# Design review: a minibinder for an Acetobacter HTH protein

The starting design was an 86-residue helical minibinder that lay against its target, an HTH cro/C1-type domain-containing protein from Acetobacter, mainly through its fourth and fifth helices. All structures and outcomes here were computed predictions, with no experimental check.

Target sequence: MTPDDIKTARQKAGLTQQESADMMRVHLRTWQKWEYGKREMSLGLLEMFLILSREPNVSNDHAADLERETE

Starting design: SSEKKLIKSFFKILSAYFKGDKKKYDKFFEKAKKKLSKSDFKIIEKLQKFLLNVDPDFLEPLAKTFKVLIKSGNSKALLKIIKVLA

On binder helix 4, Phe58, Pro61, Leu62, Thr65 and Leu69 covered a largely hydrophobic patch formed by target Met24, Arg25, Val26, Leu45, Met48 and Leu52. From helix 5, Ile81, Val84 and Leu85 extended the cover to target Gly44, Glu47 and Ile51. At the edges, binder Asp55 and Asp57 formed salt bridges with target Arg39, and binder Lys12 hydrogen-bonded to the backbone of target Glu69.

## Design 1

Arginine in place of Pro61 and valine in place of Leu62, compared with the starting design, were predicted to reduce affinity greatly. Pro61 had rested on target Arg25 and Val26, and Leu62 on target Met48. No reliable pose emerged, perhaps because the arginine met a like charge and valine had less reach. The start remained the incumbent, the best design so far and the base for further edits.

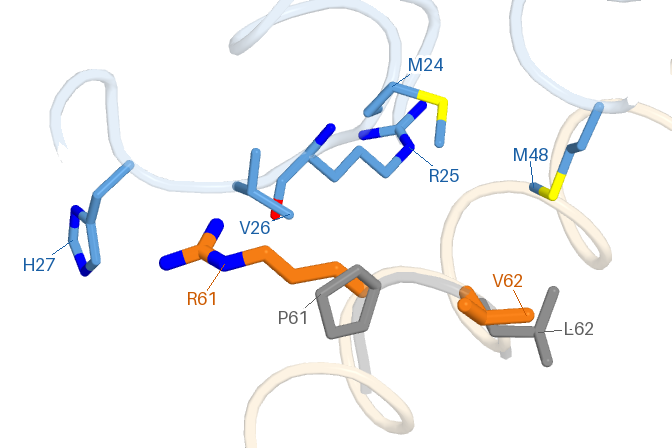
Arginine and valine in place of Pro61 and Leu62, overlaid on the earlier pose, with old side chains gray, new ones orange and target Arg25, Val26 and Met48 blue. Throughout, dashed lines are the polar contacts of just the one model drawn; the text goes by what most predictions agree on, which may be fewer bonds.

## Design 2

Arginine in place of Lys12, tyrosine in place of Lys64 and glutamate in place of Lys71 produced looser predicted binding than the incumbent. Besides the Lys12 hydrogen bond, these binder positions had supplied a glancing contact with target Arg25 and packing on target Ala63. The design could not be placed with confidence, and no single edit stood out as the cause.

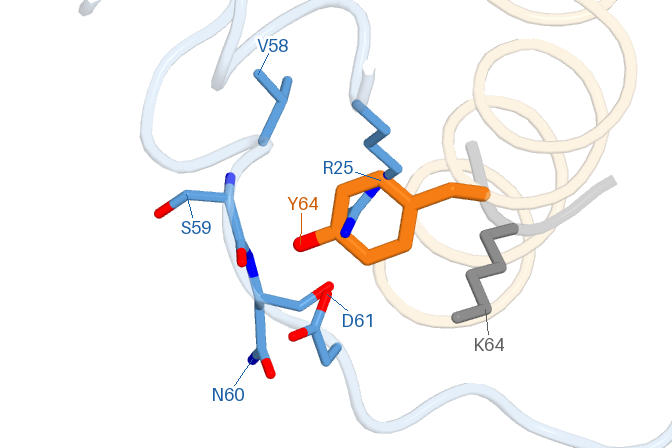
Tyrosine in place of Lys64, overlaid on the earlier pose near target Arg25 and Val58.

## Design 3

Glutamate in place of both Lys19 and Ile81, aspartate in place of Lys64 and histidine in place of Val68 lowered predicted affinity sharply. The pose became uncertain. Binder Val68 had touched target Val58, while Ile81 had nestled against target Met48, Ile51 and Leu52. Burying a carboxylate among those nonpolar side chains was a plausible cost, though it was not tested alone.

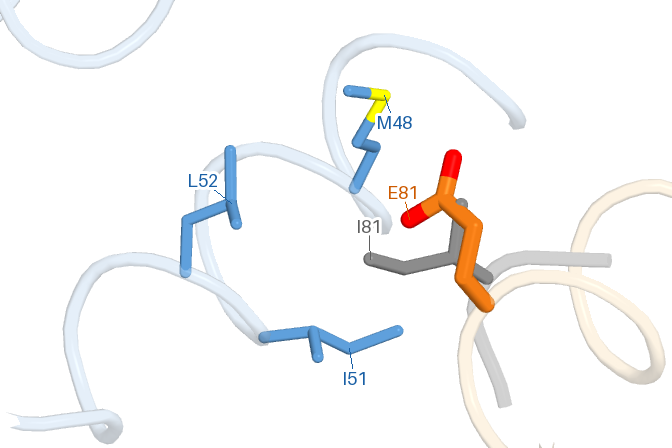
Glutamate in place of Ile81, overlaid on the earlier pose near target Met48, Ile51 and Leu52.

## Design 4

The predicted affinity conferred by arginine in place of Lys33, isoleucine in place of Pro61 and proline in place of Val68 trailed far behind the incumbent's. Binder Lys33 had made no steady contact, but the other two positions lay on the binding face of helix 4. No dependable pose resulted. Proline lacks a backbone amide hydrogen, so placing it well inside that helix may have distorted the face.

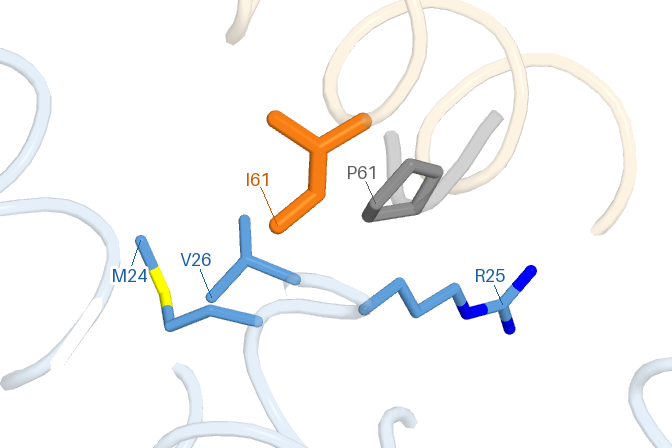
Isoleucine in place of Pro61, beside target Met24, Arg25 and Val26.

## Design 5

With valine in place of Lys8, tyrosine in place of Phe11 and lysine in place of Ser72, predicted affinity improved over the incumbent. The old side chains had contributed little contact. In a shifted pose, Val8 packed against target Glu69 and Thr70, Tyr11 reached target Thr70, and Lys72 hydrogen-bonded to target Asn57 and, backbone to backbone, to target Asn60. Binder Lys4 also gained a salt bridge with target Asp65.

Fuller engagement of the target's C-terminal helix probably helped, although the credit could not be divided. All three edits were carried forward.

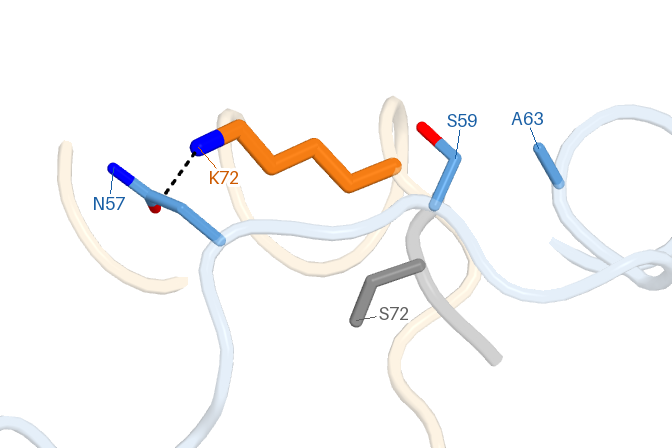
Lysine in place of Ser72, beside target Asn57, Ser59 and Ala63.

## Design 6

Where serine stood in place of Lys76 and tyrosine in place of Leu85, modelled affinity fell steeply. Binder Lys76 had lacked a steady partner, whereas Leu85 had lain against target Gly44. Glycine lets a neighbouring helix approach closely, possibly too closely for a tyrosine ring, but there was no trustworthy pose to confirm this.

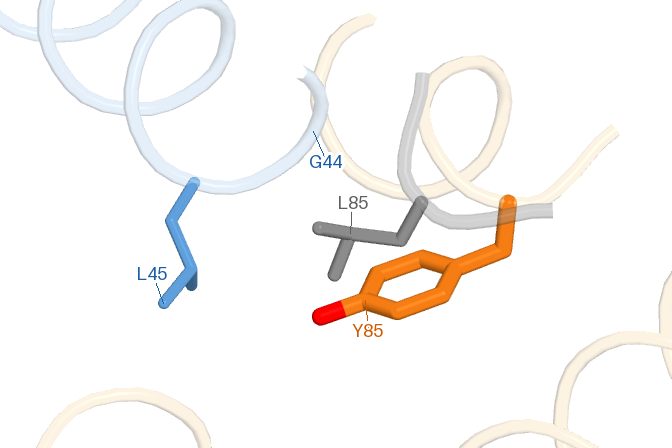
Tyrosine in place of Leu85, overlaid on the earlier pose near target Gly44 and Leu45.

## Design 7

Arginine in place of both Lys5 and Leu85, with alanine in place of Thr65, was predicted to reduce affinity greatly. The binder found no clear placement. Alanine would have given up some of Thr65's packing on target Met48 and Leu52, and arginine would have brought bulk and charge beside target Gly44. Either could have explained the loss.

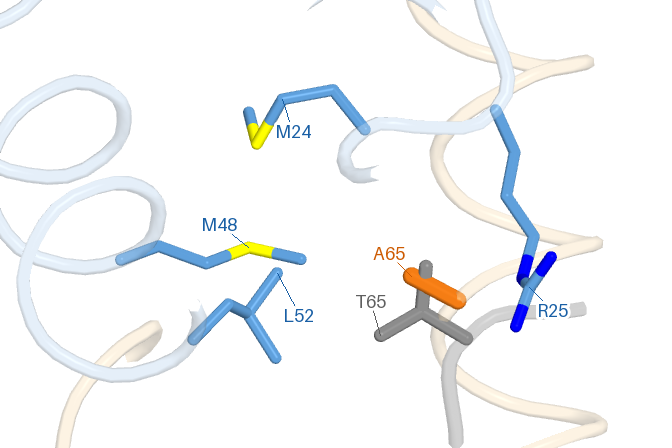
Alanine in place of Thr65, overlaid on the earlier pose near target Met48 and Leu52.

## Design 8

Glutamate in place of Lys12 and methionine in place of Pro61 produced much looser predicted binding, with no settled pose. Lys12 had hydrogen-bonded to the backbone of target Glu69 and leaned on target Thr70. A glutamate side chain could not donate such a bond and may have been repelled by that acidic stretch. Methionine's own effect near target Arg25 and Val26 stayed unknown.

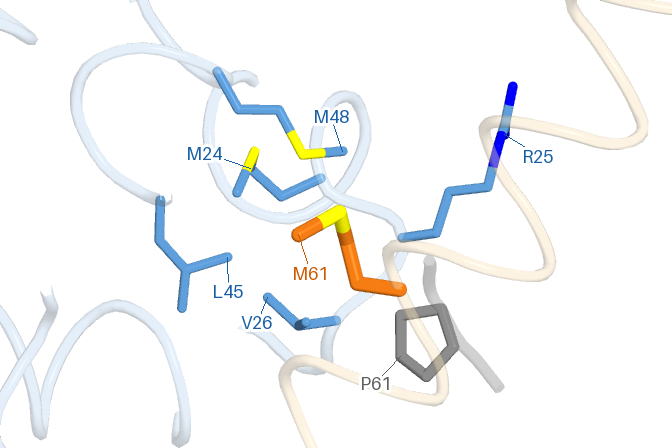
Methionine in place of Pro61, overlaid on the earlier pose near target Met24, Arg25 and Val26.

## Design 9

Leucine in place of Phe58 and glutamine in place of Leu62 lowered computed affinity severely. Phe58 had contacted target Val26, Trp34 and Leu45, and Leu62 had covered target Met48. The new arrangement was unresolved, but losing an aromatic ring and adding a polar amide both seemed ill suited to this hydrophobic patch.

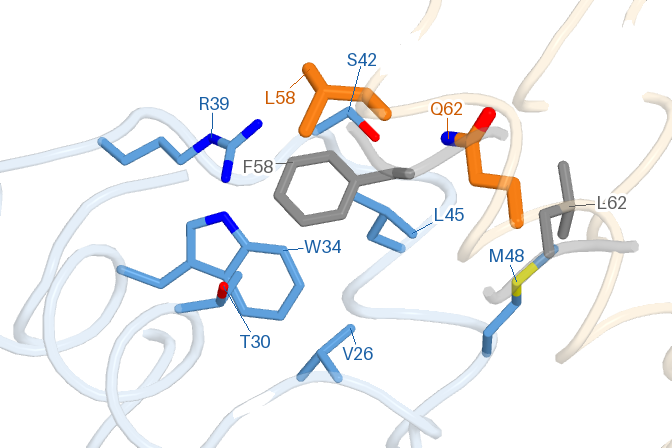
Leucine and glutamine in place of Phe58 and Leu62, beside target Val26, Trp34, Leu45 and Met48.

## Design 10

The predicted affinity conferred by isoleucine in place of Pro61 and valine in place of Thr65 far exceeded the incumbent's. Where proline had touched target Arg25 and Val26, Ile61 reached target Val26, Trp34 and Leu45. Val65 kept threonine's contacts with target Met48 and Leu52 and added target Met24 and Arg25. Binder Phe58 gave up target Val26 and Trp34 and picked up Gly44, while binder Lys4 lost its salt bridge.

Valine has threonine's shape with a methyl for the hydroxyl, so the pair probably made the interface core fuller and less polar. The same isoleucine had appeared in design 4, which cast suspicion on the proline introduced there. Both edits were carried forward.

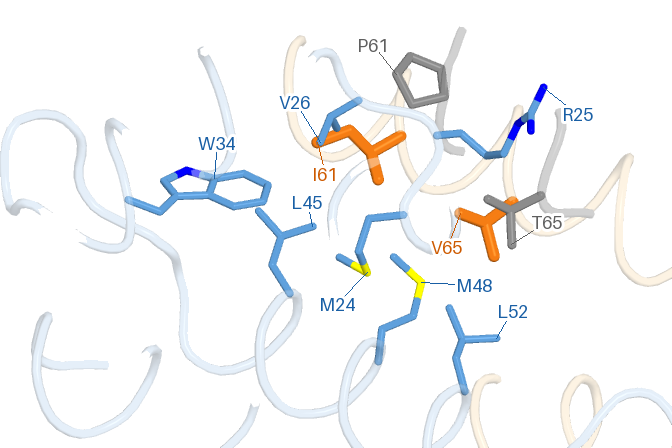
Isoleucine and valine in place of Pro61 and Thr65, beside target Met24, Val26, Trp34 and Met48.

## Design 11

With arginine in place of both Lys4 and Lys76, asparagine in place of Asp40 and glutamate in place of Asp57, predicted affinity improved over the incumbent. Lys4 had only grazed the target, whereas Arg4 lay along target Asp65, Leu66 and Glu69 and formed a salt bridge with the last. Glu57 and Arg76 preserved salt bridges to target Arg39 and Glu55 respectively, and binder Asn40 made no steady contact. Arg4 was thus the likeliest contributor, though it was not isolated. All four edits were carried forward.

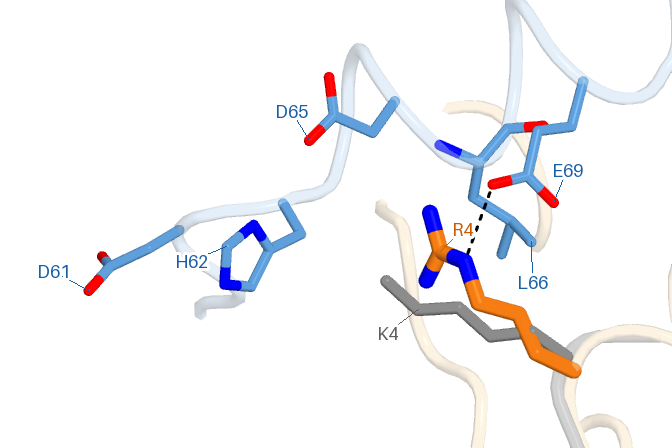
Arginine in place of Lys4, beside target Asp65, Leu66 and Glu69.

## Design 12

Where histidine stood in place of Ala63 and glycine in place of Val68, expected affinity dropped. Binder position 63 had no lasting contact before or after. Val68 had packed against target Arg25, which glycine scarcely reached. That lost packing and glycine's weak helix-forming tendency were both possible causes.

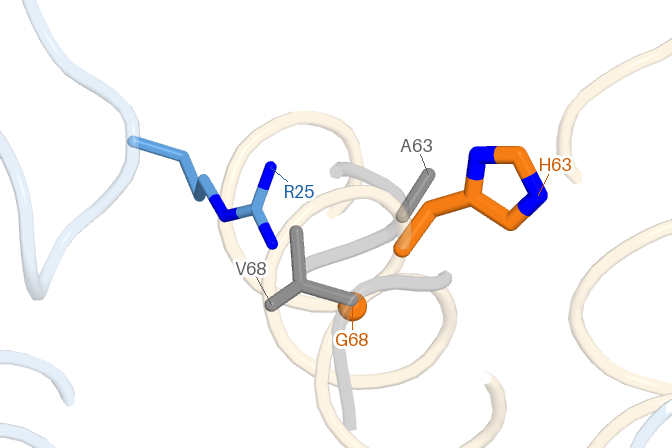
Histidine and glycine in place of Ala63 and Val68, with target Arg25.

## Design 13

Methionine in place of Leu47, arginine in place of Glu60 and glycine in place of Val68 were predicted to reduce affinity relative to the incumbent. Glycine again only brushed target Arg25, and Arg60 put a positive charge near target Arg39. Binder Met47 stayed off the interface. Binder Phe58 and Leu62 gained contact with target Met48, apparently too little to compensate.

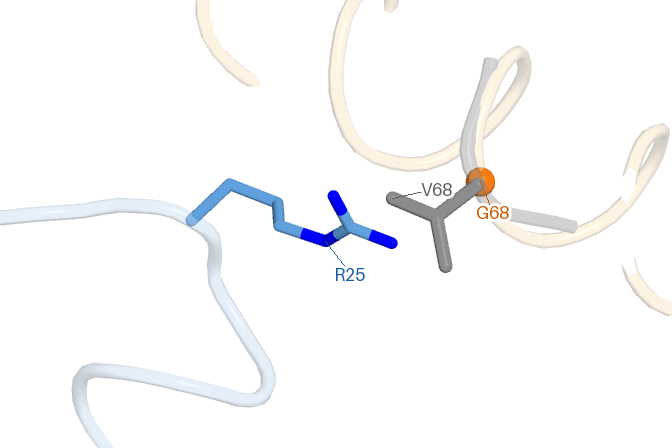
Glycine in place of Val68, beside target Arg25.

## Design 14

Serine in place of Arg4, alanine in place of Lys64 and tyrosine in place of Arg76 produced far looser predicted binding. These edits removed side chains that had formed salt bridges with target Glu69 and Glu55 and packed against target Arg25. No reliable pose remained, suggesting that these long, basic residues mattered collectively.

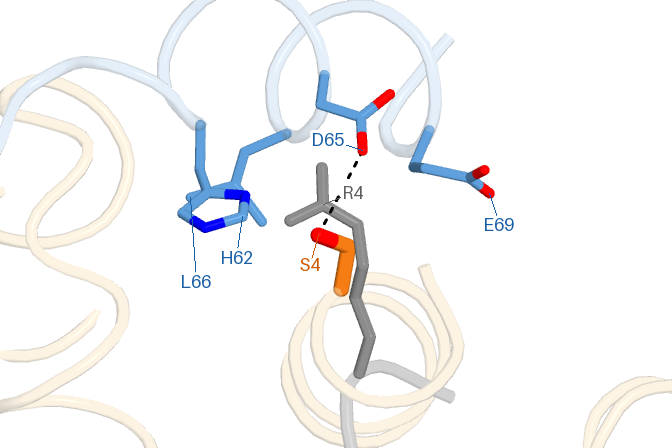
Serine in place of Arg4, beside target Asp65, Leu66 and Glu69.

## Design 15

Leucine in place of Ile7 and valine in place of Ala77 lowered predicted affinity sharply. Binder position 7 remained without a steady contact, while Val77 pressed on target Glu55, which alanine had only skimmed. The pose shifted, and binder Arg4 lost its hold on target Leu66 and Glu69. Added bulk at position 77 or altered packing of helix 1 may have moved the binder; the contacts did not settle which.

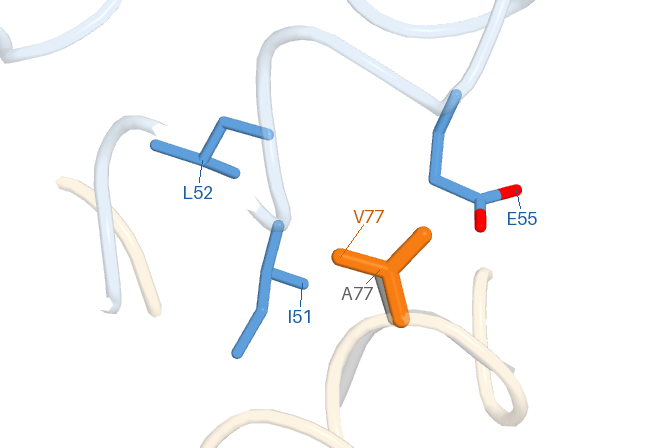
Valine in place of Ala77 near target Ile51, Leu52 and Glu55, with the old binder overlaid on the new pose.

## Design 16

The predicted affinity conferred by leucine in place of Ile61 and aspartate in place of Val65 fell far short of the incumbent's. The old pair had spanned the target's hydrophobic patch from Trp34 to Leu52, and the new design had no dependable pose. Aspartate against target Met24, Met48 and Leu52 was the likelier problem, although leucine's different branching could also have mattered.

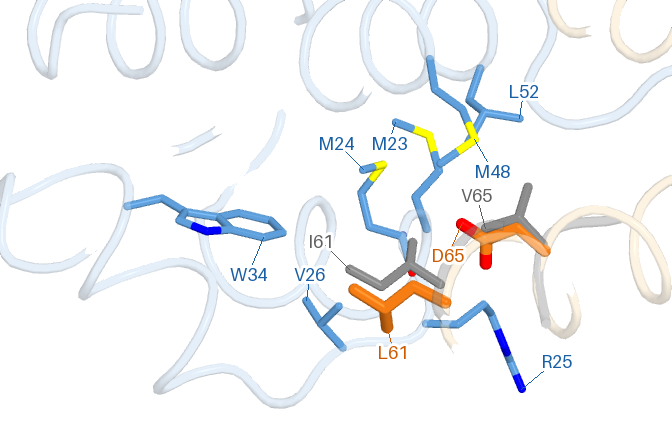
Leucine and aspartate in place of Ile61 and Val65, overlaid on the earlier pose near target Met24, Trp34, Met48 and Leu52.

## Design 17

With leucine in place of Ile70, asparagine in place of Ser75 and valine in place of Ile81, predicted affinity was greatly diminished. Ile70 had rested on target Leu66, Glu67 and Thr70, but neither Leu70 nor Asn75 held a steady contact. The shorter Val81 kept target Met48 and lost target Ile51. As the pose moved, binder Arg4 lost its salt bridge and binder Val8 left target Glu69. Even conservative edits thus seemed able to upset the fit.

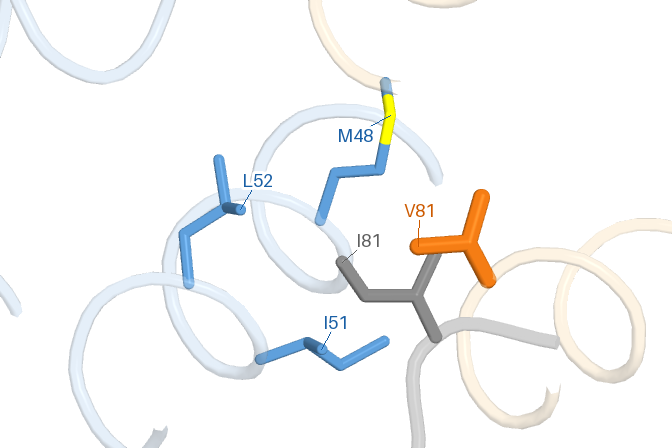
Valine in place of Ile81, beside target Met48, Ile51 and Leu52.

## The final design and what the target wanted

Design 11 was the best overall, combining the edits of designs 5, 10 and 11. It had a confidently modelled interface and was predicted to bind far more tightly than the start.

Final design: SSERKLIVSFYKILSAYFKGDKKKYDKFFEKAKKKLSKSNFKIIEKLQKFLLNVDPEFLEILAKVFKVLIKKGNSRALLKIIKVLA

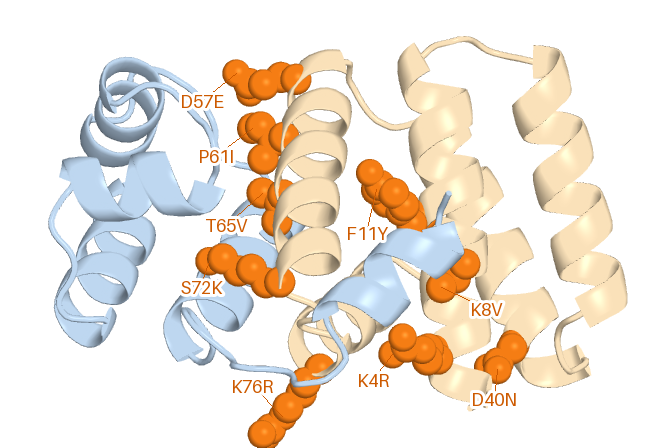
The whole final complex, with the target pale blue, the binder pale orange and side chains that differ from the start as orange spheres.

The predictions favored a nonpolar core, with β-branched Ile61 and Val65 on the binder covering target Met24, Val26, Trp34, Leu45, Met48 and Leu52, flanked by binder Phe58, Val68, Leu69 and Ile81. They also favored a second hold on the target's C-terminal helix, through basic Arg4 and Lys12 and the packing of Val8, Tyr11 and Ile70. Complementary charges finished the rim, with binder Glu57 facing target Arg39 and binder Arg76 and Lys80 facing target Glu55.

Because edits always came in groups, individual liabilities remained inferences. The predictions disfavored designs with charged or strongly polar side chains at binder positions 61, 62, 65 or 81, glycine or proline at 68, or extra bulk at 77 or 85. They likewise went against placing a positive charge beside target Arg39 and removing the basic side chains that met target Glu55 and Glu69.